Researcher: The target is Cmr5, a CRISPR type III-B/RAMP module-associated protein from Syntrophobacterales: MDYDKEEYERRKRAIFEQMSKRGQQRILRLGYEKWDPFQEPKDPREQIRSSSAIRAGMILAQFYEEQKEDERFRQHHKDLMDLCRGILRRDTRARAIVAFCRWYEEQEREVLGDR

The starting design is a 94-residue minibinder: MTFKELRKEFEKKRKELAKKYGPDKYKEIIEIFREVIEKSFPPPNSILYLEMFDALVSGDPEYDKYTSPEFEILVENLKKAIDRAIEIIEELLD

Here is the predicted structure of the unmutated complex.
């Protein structure tokens, strides 16, 4: 019984010492005692189906497919992903960006005077 | 299994996914993998597993040298999460 606890702690420390310095600092801040690296993975399927990050990724995949002739948009994937996630969460920053883009397009249409 | 074996297995799966869904969806597929891994392991456990996954994605052999029995437990856990992620990806994209 004590042998099993000593073996667990020895194995846990060995893994911790193999981690990057950044990873070690994160574990220390969150609580080394709470960390169980040997815990088997949970099945996250329900959480994934409702994840805004997954939804945003799928929206962008469709966007890129429709814009496939302009691959330069993929260079901005990080910015587009952040914006799309903000739109899904209704962040004020994302809403402001969308509102400005819509306003700007309306100004261009009015300047052209097609009507 | 060793990390090196998992890395080789992941490279094969990555190529299969790229053929099936096209290169345009690669970044989105990797993001799905990351979400599945992060949600499979309660914090702070996800920190190490995401570092290991980033090494698989980049082809970084850093973790190949860790062949201890305790590290192989972590590799098996990561493989379980990756296999689930592939099932979820196929469900989402098919």
């Amino acid at each position: 019984m004590d042998y099993d606890k000593e073996e667990y702690e020895r194995r846990k420390r060995a893994i911790f010492e193999q981690m990057s310095k950044r990873g070690q600092q994160r574990i220390l801040r969150l609580g080394y005692e709470k960390w169980d690296p040997f815990q088997e993975p949970k099945d996250p399927r329900e959480q994934i189906r409702s994840s805004s990050a997954i939804r945003a990724g799928m929206i962008l995949a469709q966007f890129y497919e429709e814009q496939k002739e302009d691959e330069r948009f993929r260079q901005h994937h990080k910015d587009l992903m952040d914006l799309c996630r903000g739109i899904l969460r209704r962040d004020t920053r994302a809403r402001a960006i969308v509102a400005f883009c819509r306003w700007y397009e309306e100004q261009e249409r009015e300047v052209l005077g097609d009507r | 299994m060793t990390f090196k074996e998992l890395r080789k297995e992941f490279e094969k799966k990555r190529k299969e996914l790229a053929k099936k869904y096209g290169p345009d969806k690669y970044k989105e597929i990797i993001e799905i993998f990351r979400e599945v891994i992060e949600k499979s392991f309660p914090p702070p456990n996800s920190i190490l597993y995401l570092e290991m996954f980033d090494a698989l994605v980049s082809g970084d052999p850093e973790y190949d040298k860790y062949t201890s029995p305790e590290f192989e437990i972590l590799v098996e856990n990561l493989k379980k999460a990756i296999d689930r992620a592939i099932e979820i990806i196929e469900e989402l994209l098919d």

Where does it sit?

Modeller: It covers the target's loop from Trp35 to Pro44 and the flanking helices, including hydrophobic target residues Ile15, Ile48, Ile54 and Met58. All structures and effects on binding here are computed predictions, not measurements.

Researcher: What does editing the binder with Asp24Glu + Ile73Leu do?

Modeller: It is predicted to be neutral, so the start remains the working design. Position 24 loses a backbone hydrogen bond to target Arg74 and brings its negative charge near target Glu65. Leucine at 73 rests on target Phe38, as isoleucine does.

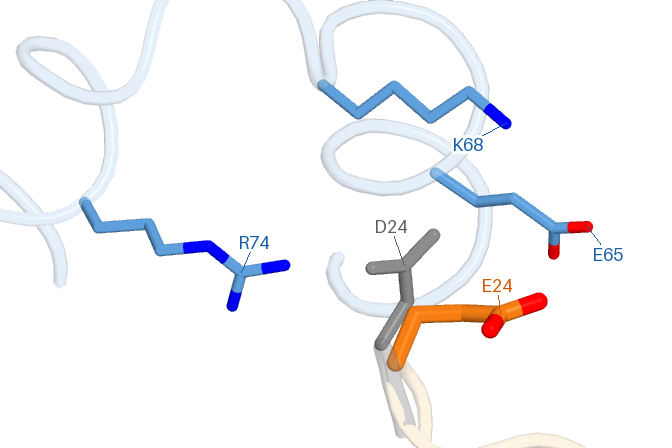
Asp24Glu near target Glu65 and Arg74, with the old side chain gray, the new one orange and target residues blue. In every panel, a dashed line is a polar contact in that particular model; only those that persist from model to model count as bonds in the text.

Researcher: And Lys27Leu + Glu28Leu + Phe41Trp?

Modeller: Computed binding goes up, and this becomes the working design. Leu27 settles against target His77, which lysine only grazes. Leu28 lies on target Gly57 and Met58, a nonpolar patch that plausibly suits leucine better than glutamate. Trp41 keeps the contact with target Pro41, extends over target Gln39 and Glu40, and hydrogen-bonds to that glutamine's backbone, which a phenyl ring cannot do. Any of the three could contribute.

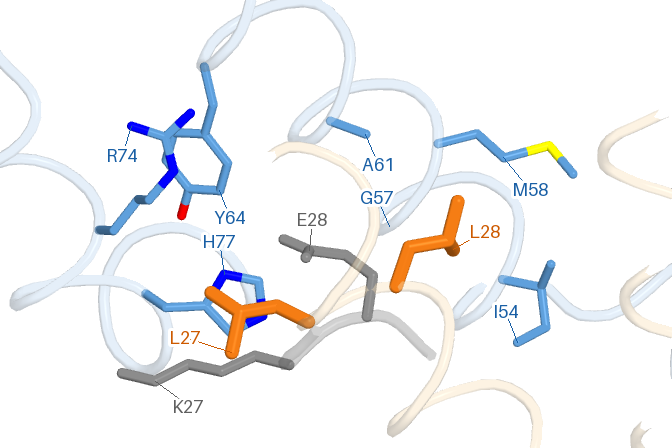
Glu28Leu and Lys27Leu beside target Gly57, Met58 and His77.

Researcher: What about Asp24Glu + Ser40Arg?

Modeller: It is predicted to be strongly deleterious and is dropped. Arg40 retains the backbone-to-backbone hydrogen bond with target Lys42 but loses the one from serine's hydroxyl. Position 24 loses its salt bridge to target Arg74, and binder Tyr49 its hydrogen bond to target Pro37. Since the first step tolerates Asp24Glu, Ser40Arg is the likelier cause.

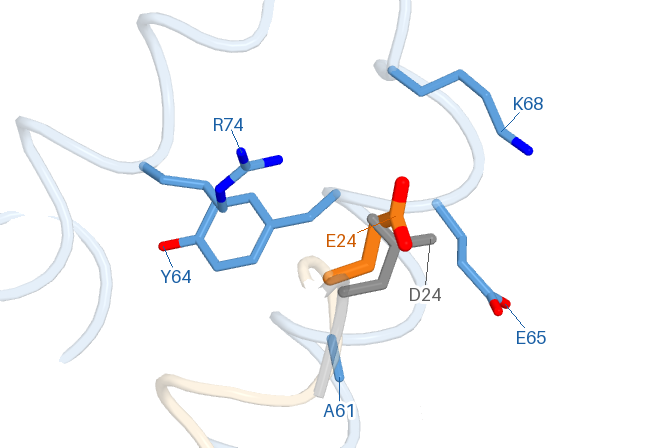
Asp24Glu with target Tyr64, Glu65 and Arg74.

Researcher: How does Glu31Asp + Glu70Ala fare?

Modeller: It is level by the score, and neutral steps are not carried forward. Asp31 preserves the hydrogen bond to target His77. Ala70 still touches target Arg11 and exchanges target Ile15 for Phe38, suggesting the glutamate is dispensable.

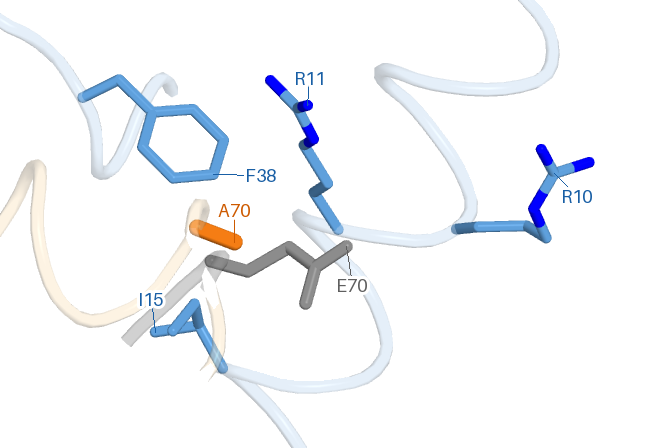
Glu70Ala among target Arg11, Ile15 and Phe38.

Researcher: Glu31Lys + Glu87Asp + Leu92Phe?

Modeller: Computed binding holds steady. Phe92 reaches beyond target Met58 to Ile48, Arg49 and Ile54. However, the shorter Asp87 loses the salt bridge to target Arg45, and Lys31 the hydrogen bond to target His77. Gains and losses may cancel.

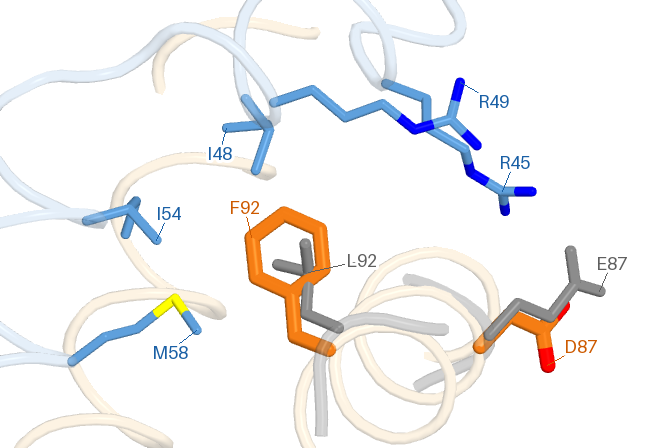
Leu92Phe and Glu87Asp near target Arg45, Ile54 and Met58.

Researcher: What comes of Asp24Arg + Arg84Tyr?

Modeller: Affinity is expected to stay about the same. Arg24 forms a salt bridge with target Asp70 instead of Arg74, whose like charge remains close. Tyr84 lies along target Pro41 to Asp43 but gives up a hydrogen bond to the backbone there.

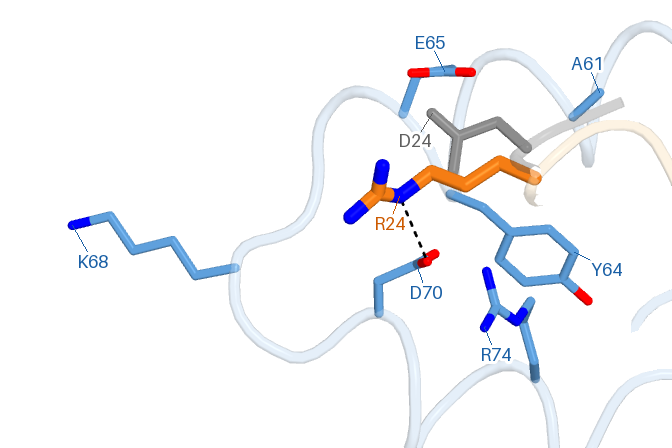
Asp24Arg with target Glu65, Asp70 and Arg74.

Researcher: And Lys39His + Asn77Met?

Modeller: The pair is predicted to be neutral. His39 touches target Pro44 and Gln47, like lysine. Met77 loses asparagine's hydrogen bonds to the backbone of target Phe38 and Gln39, so these appear nonessential.

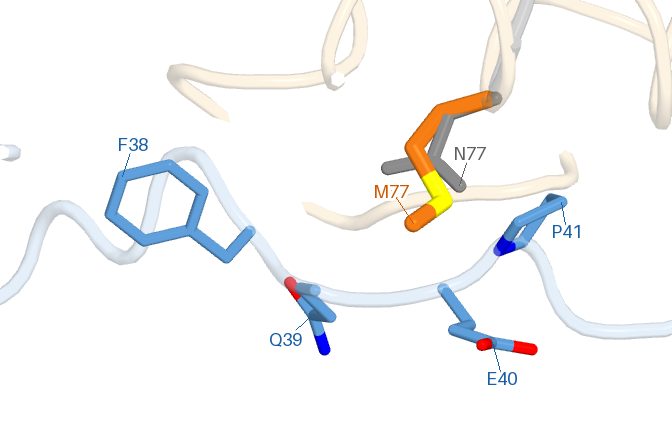
Asn77Met beside target Phe38 to Pro41.

Researcher: What about Glu70Leu + Asn77Thr?

Modeller: It is neither superior nor inferior by the score. Leu70 keeps target Ile15 and trades target Arg11 for Ala14, while the short Thr77 hardly reaches the target loop.

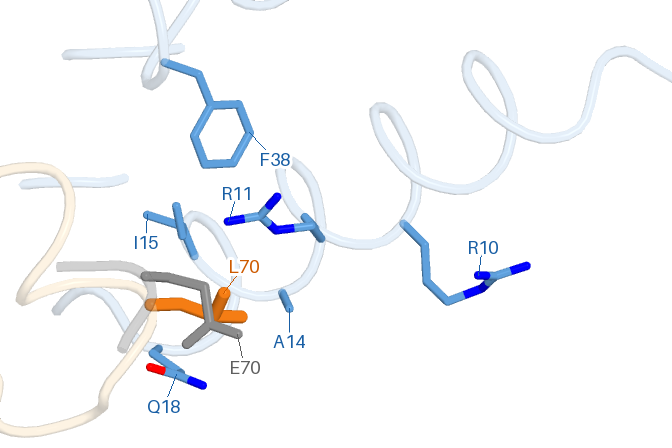
Glu70Leu near target Arg11, Ala14 and Ile15.

Researcher: How does Asp24Ala + Glu62Lys fare?

Modeller: It is expected to enhance affinity, and both edits join the working design. Ala24 gives up the salt bridge to target Arg74 and sits against target Tyr64 and Glu65. Removing an acid beside that glutamate may help, and since arginine brings no gain in its step, small size may matter too. Position 62 has no stable target contact before or after, though a longer-range charge effect is possible, so the credit stays unassigned.

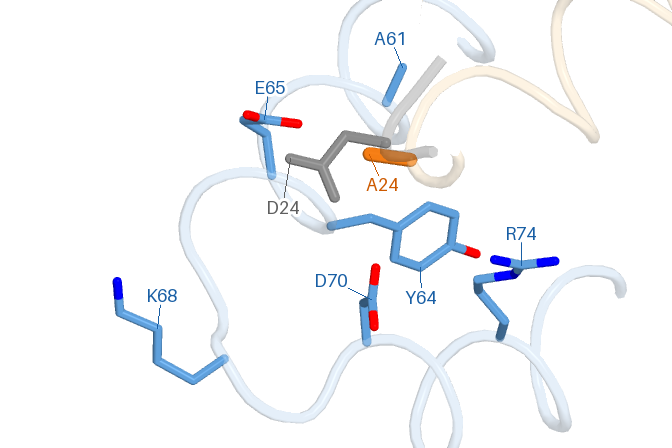
Asp24Ala beside target Tyr64, Glu65 and Arg74.

Researcher: Val36Trp + Lys80Arg + Ile88Asp?

Modeller: Computed binding is essentially unchanged. Trp36 adds target Asp43 and Arg45 to valine's contacts, and Arg80 preserves the salt bridge to target Glu40. Asp88 swaps packing against target Arg45 and Ile48 for a salt bridge to target Arg49. The extra bulk at 36 brings no net gain in this combination.

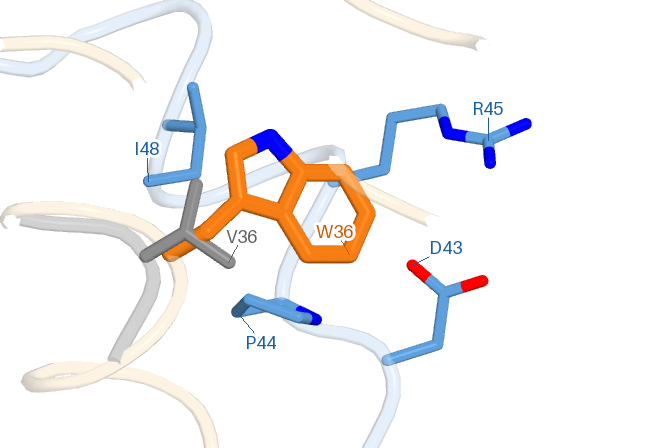
Val36Trp among target Asp43, Pro44, Arg45 and Ile48.

Researcher: What does Ile32Glu + Ser40Phe + Asn77Met do?

Modeller: Computed binding goes down sharply, so the working design stands. Glu32 leaves target Ile54 for Met81, breaking a hydrophobic pairing. Phe40 touches more of the target but lacks the hydroxyl that bonds to target Lys42. Asn77Met is tolerated earlier, which points toward the other two edits.

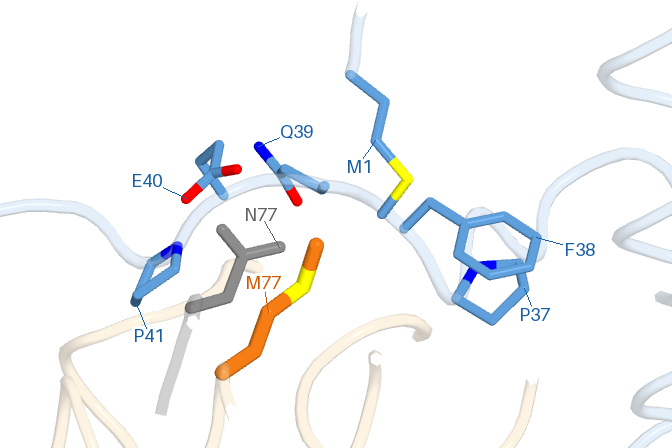
Asn77Met alongside target Pro37 to Pro41.

Researcher: And Ser40Asn + Glu51His + Leu74Phe?

Modeller: It is far inferior by the score and is discarded. Even polar asparagine fails to reproduce serine's side-chain bond to target Lys42. Phe74 loses leucine's contact with target Phe38, binder Tyr49 loses its bond to target Pro37, and position 51 stays peripheral. Replacing Ser40 is the common thread in the large drops so far, although Phe74 could contribute here.

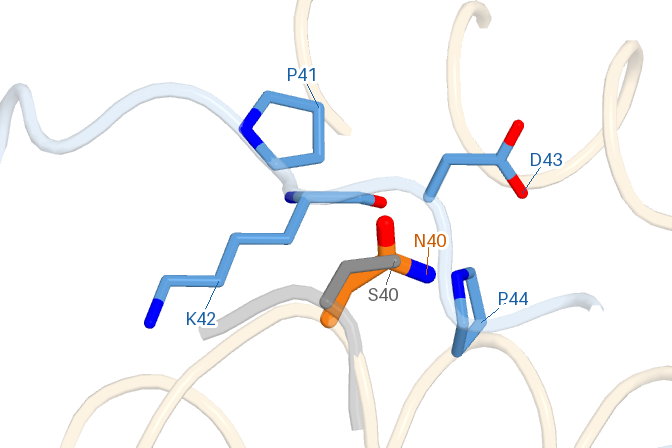
Ser40Asn beside target Pro41 to Pro44.

Researcher: What about Trp41Phe + Asn77Gln?

Modeller: It is expected to reduce affinity and is not kept. Phe41 touches only target Pro41, losing tryptophan's wider coverage. Gln77 still bonds to the backbone of target Phe38, but neither new residue bonds to that of target Gln39. The double loss may explain the decline.

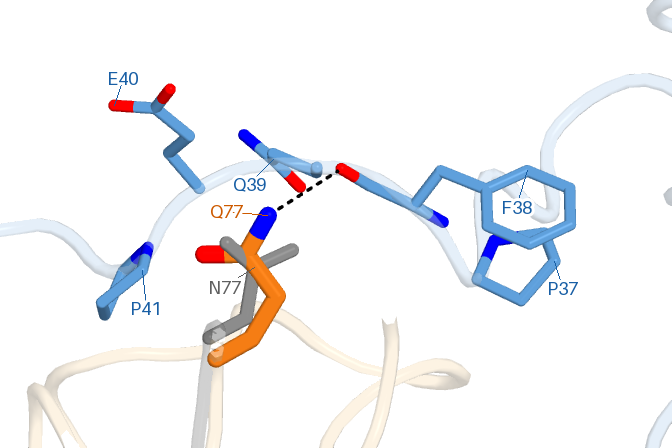
Asn77Gln near target Phe38, Gln39 and Glu40.

Researcher: Pro44Leu + Asn45Met + Ala81Phe?

Modeller: This step is predicted to be highly deleterious and is set aside. Met45 cannot make asparagine's hydrogen bonds to target Gln39 and the backbone of target Asp36. Leu44 loses target Trp35, and Phe81 puts a large ring against target Pro41 and Pro44, where alanine makes little contact. Lost polar bonds and crowding are both plausible causes.

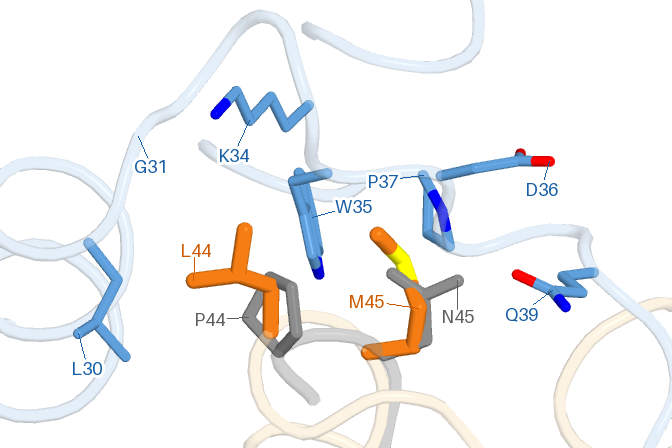
Pro44Leu and Asn45Met with target Leu30, Trp35, Asp36 and Gln39.

Researcher: How does Pro23Gln + Leu27Tyr + Asn77Ile fare?

Modeller: It ties with the working design by the score. Position 23 stays at the fringe, and Tyr27 meets target Arg74 and His77 as leucine does. Ile77 touches target Phe38 without asparagine's hydrogen bonds, a loss again tolerated.

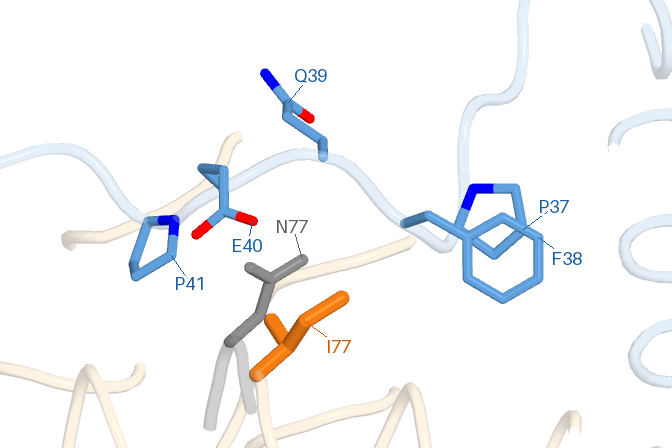
Asn77Ile beside target Pro37 to Pro41.

Researcher: And Glu70Tyr + Arg84Gly?

Modeller: Little change in affinity is expected. Tyr70 keeps only target Arg11, and Gly84 loses arginine's hydrogen bonds to the backbone of target Pro41 and Lys42. The contacts do not explain why this costs so little.

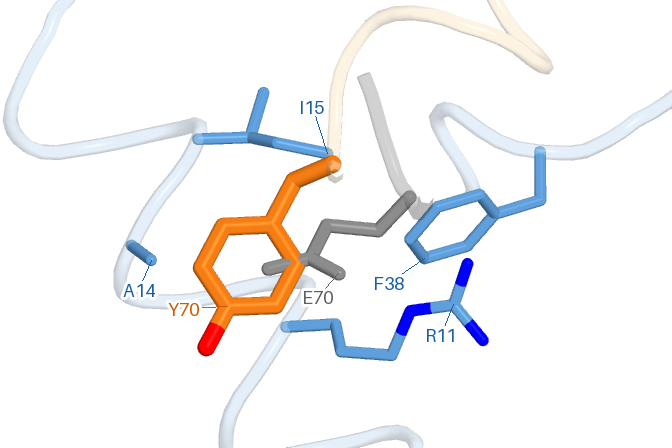
Glu70Tyr among target Arg11, Ile15 and Phe38.

Researcher: What comes of Pro44Asn + Arg84Asn?

Modeller: It is predicted to be neutral. Asn44 keeps target Leu30 but loses target Lys34 and Trp35, while Asn84 retains only target Asp43. The binder's proline thus looks replaceable, shifting suspicion for the earlier drop toward Asn45Met or Ala81Phe.

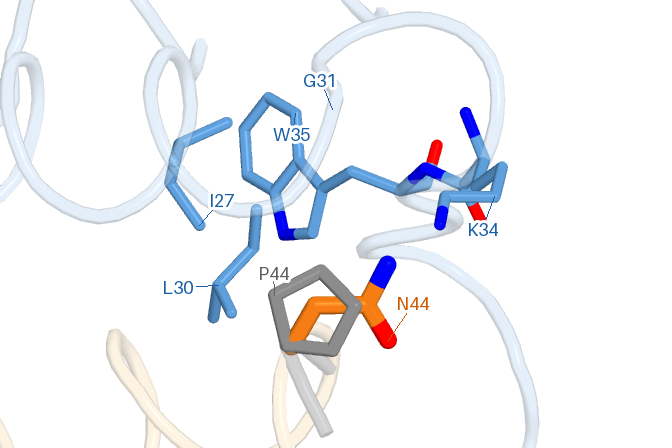
Pro44Asn near target Leu30, Lys34 and Trp35.

Researcher: What about Trp41Phe + Tyr66Leu?

Modeller: Computed binding stays about level. Phe41 again retreats to target Pro41, and Leu66 touches target Gln18 without tyrosine's hydrogen bond. A new salt bridge from binder Arg84 to target Asp43 may compensate. Losing tryptophan is therefore not always costly, and the earlier decline may reflect Asn77Gln or the combination.

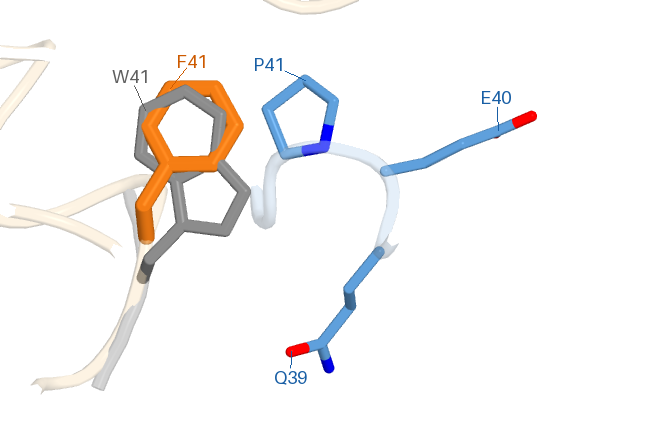
Trp41Phe beside target Gln39, Glu40 and Pro41.

Researcher: Which design is best overall?

Modeller: The one carrying Asp24Ala + Lys27Leu + Glu28Leu + Phe41Trp + Glu62Lys. It is far superior to the start by the score, and its interface is predicted with confidence: MTFKELRKEFEKKRKELAKKYGPAKYLLIIEIFREVIEKSWPPPNSILYLEMFDALVSGDPKYDKYTSPEFEILVENLKKAIDRAIEIIEELLD

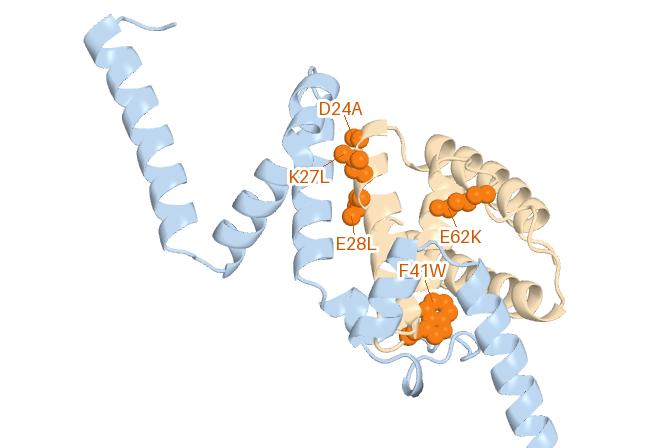
The final complex, with the target pale blue, the binder pale orange and side chains that differ from the start as orange spheres.

Researcher: So what does this target want from a binder?

Modeller: The predictions favor small polar side chains that hydrogen-bond to the backbone of the target's loop. Binder Ser40 is the clearest case: every step replacing it falls steeply, though none changes it alone. Binder Asn45 may play a similar role. Tryptophan at 41 fits this loop well, but phenylalanine can suffice.

Against the target's helices, they favor alanine at binder position 24 and leucines at 27 and 28 over the original charges, with the caveat that these arrive in groups, the alanine alongside Lys62. Binder Ile32 and Leu74 seem best kept aliphatic, and Ala81 small.

Binder positions 31, 70 and 84 accept varied side chains, as 77 often does, so a modelled hydrogen bond need not be important. The predictions argue against larger residues at 40 and, less firmly, against charge at 32, a nonpolar residue at 45, aromatic bulk at 74 or 81, and removing the bonds from 41 and 77 to target Gln39 together.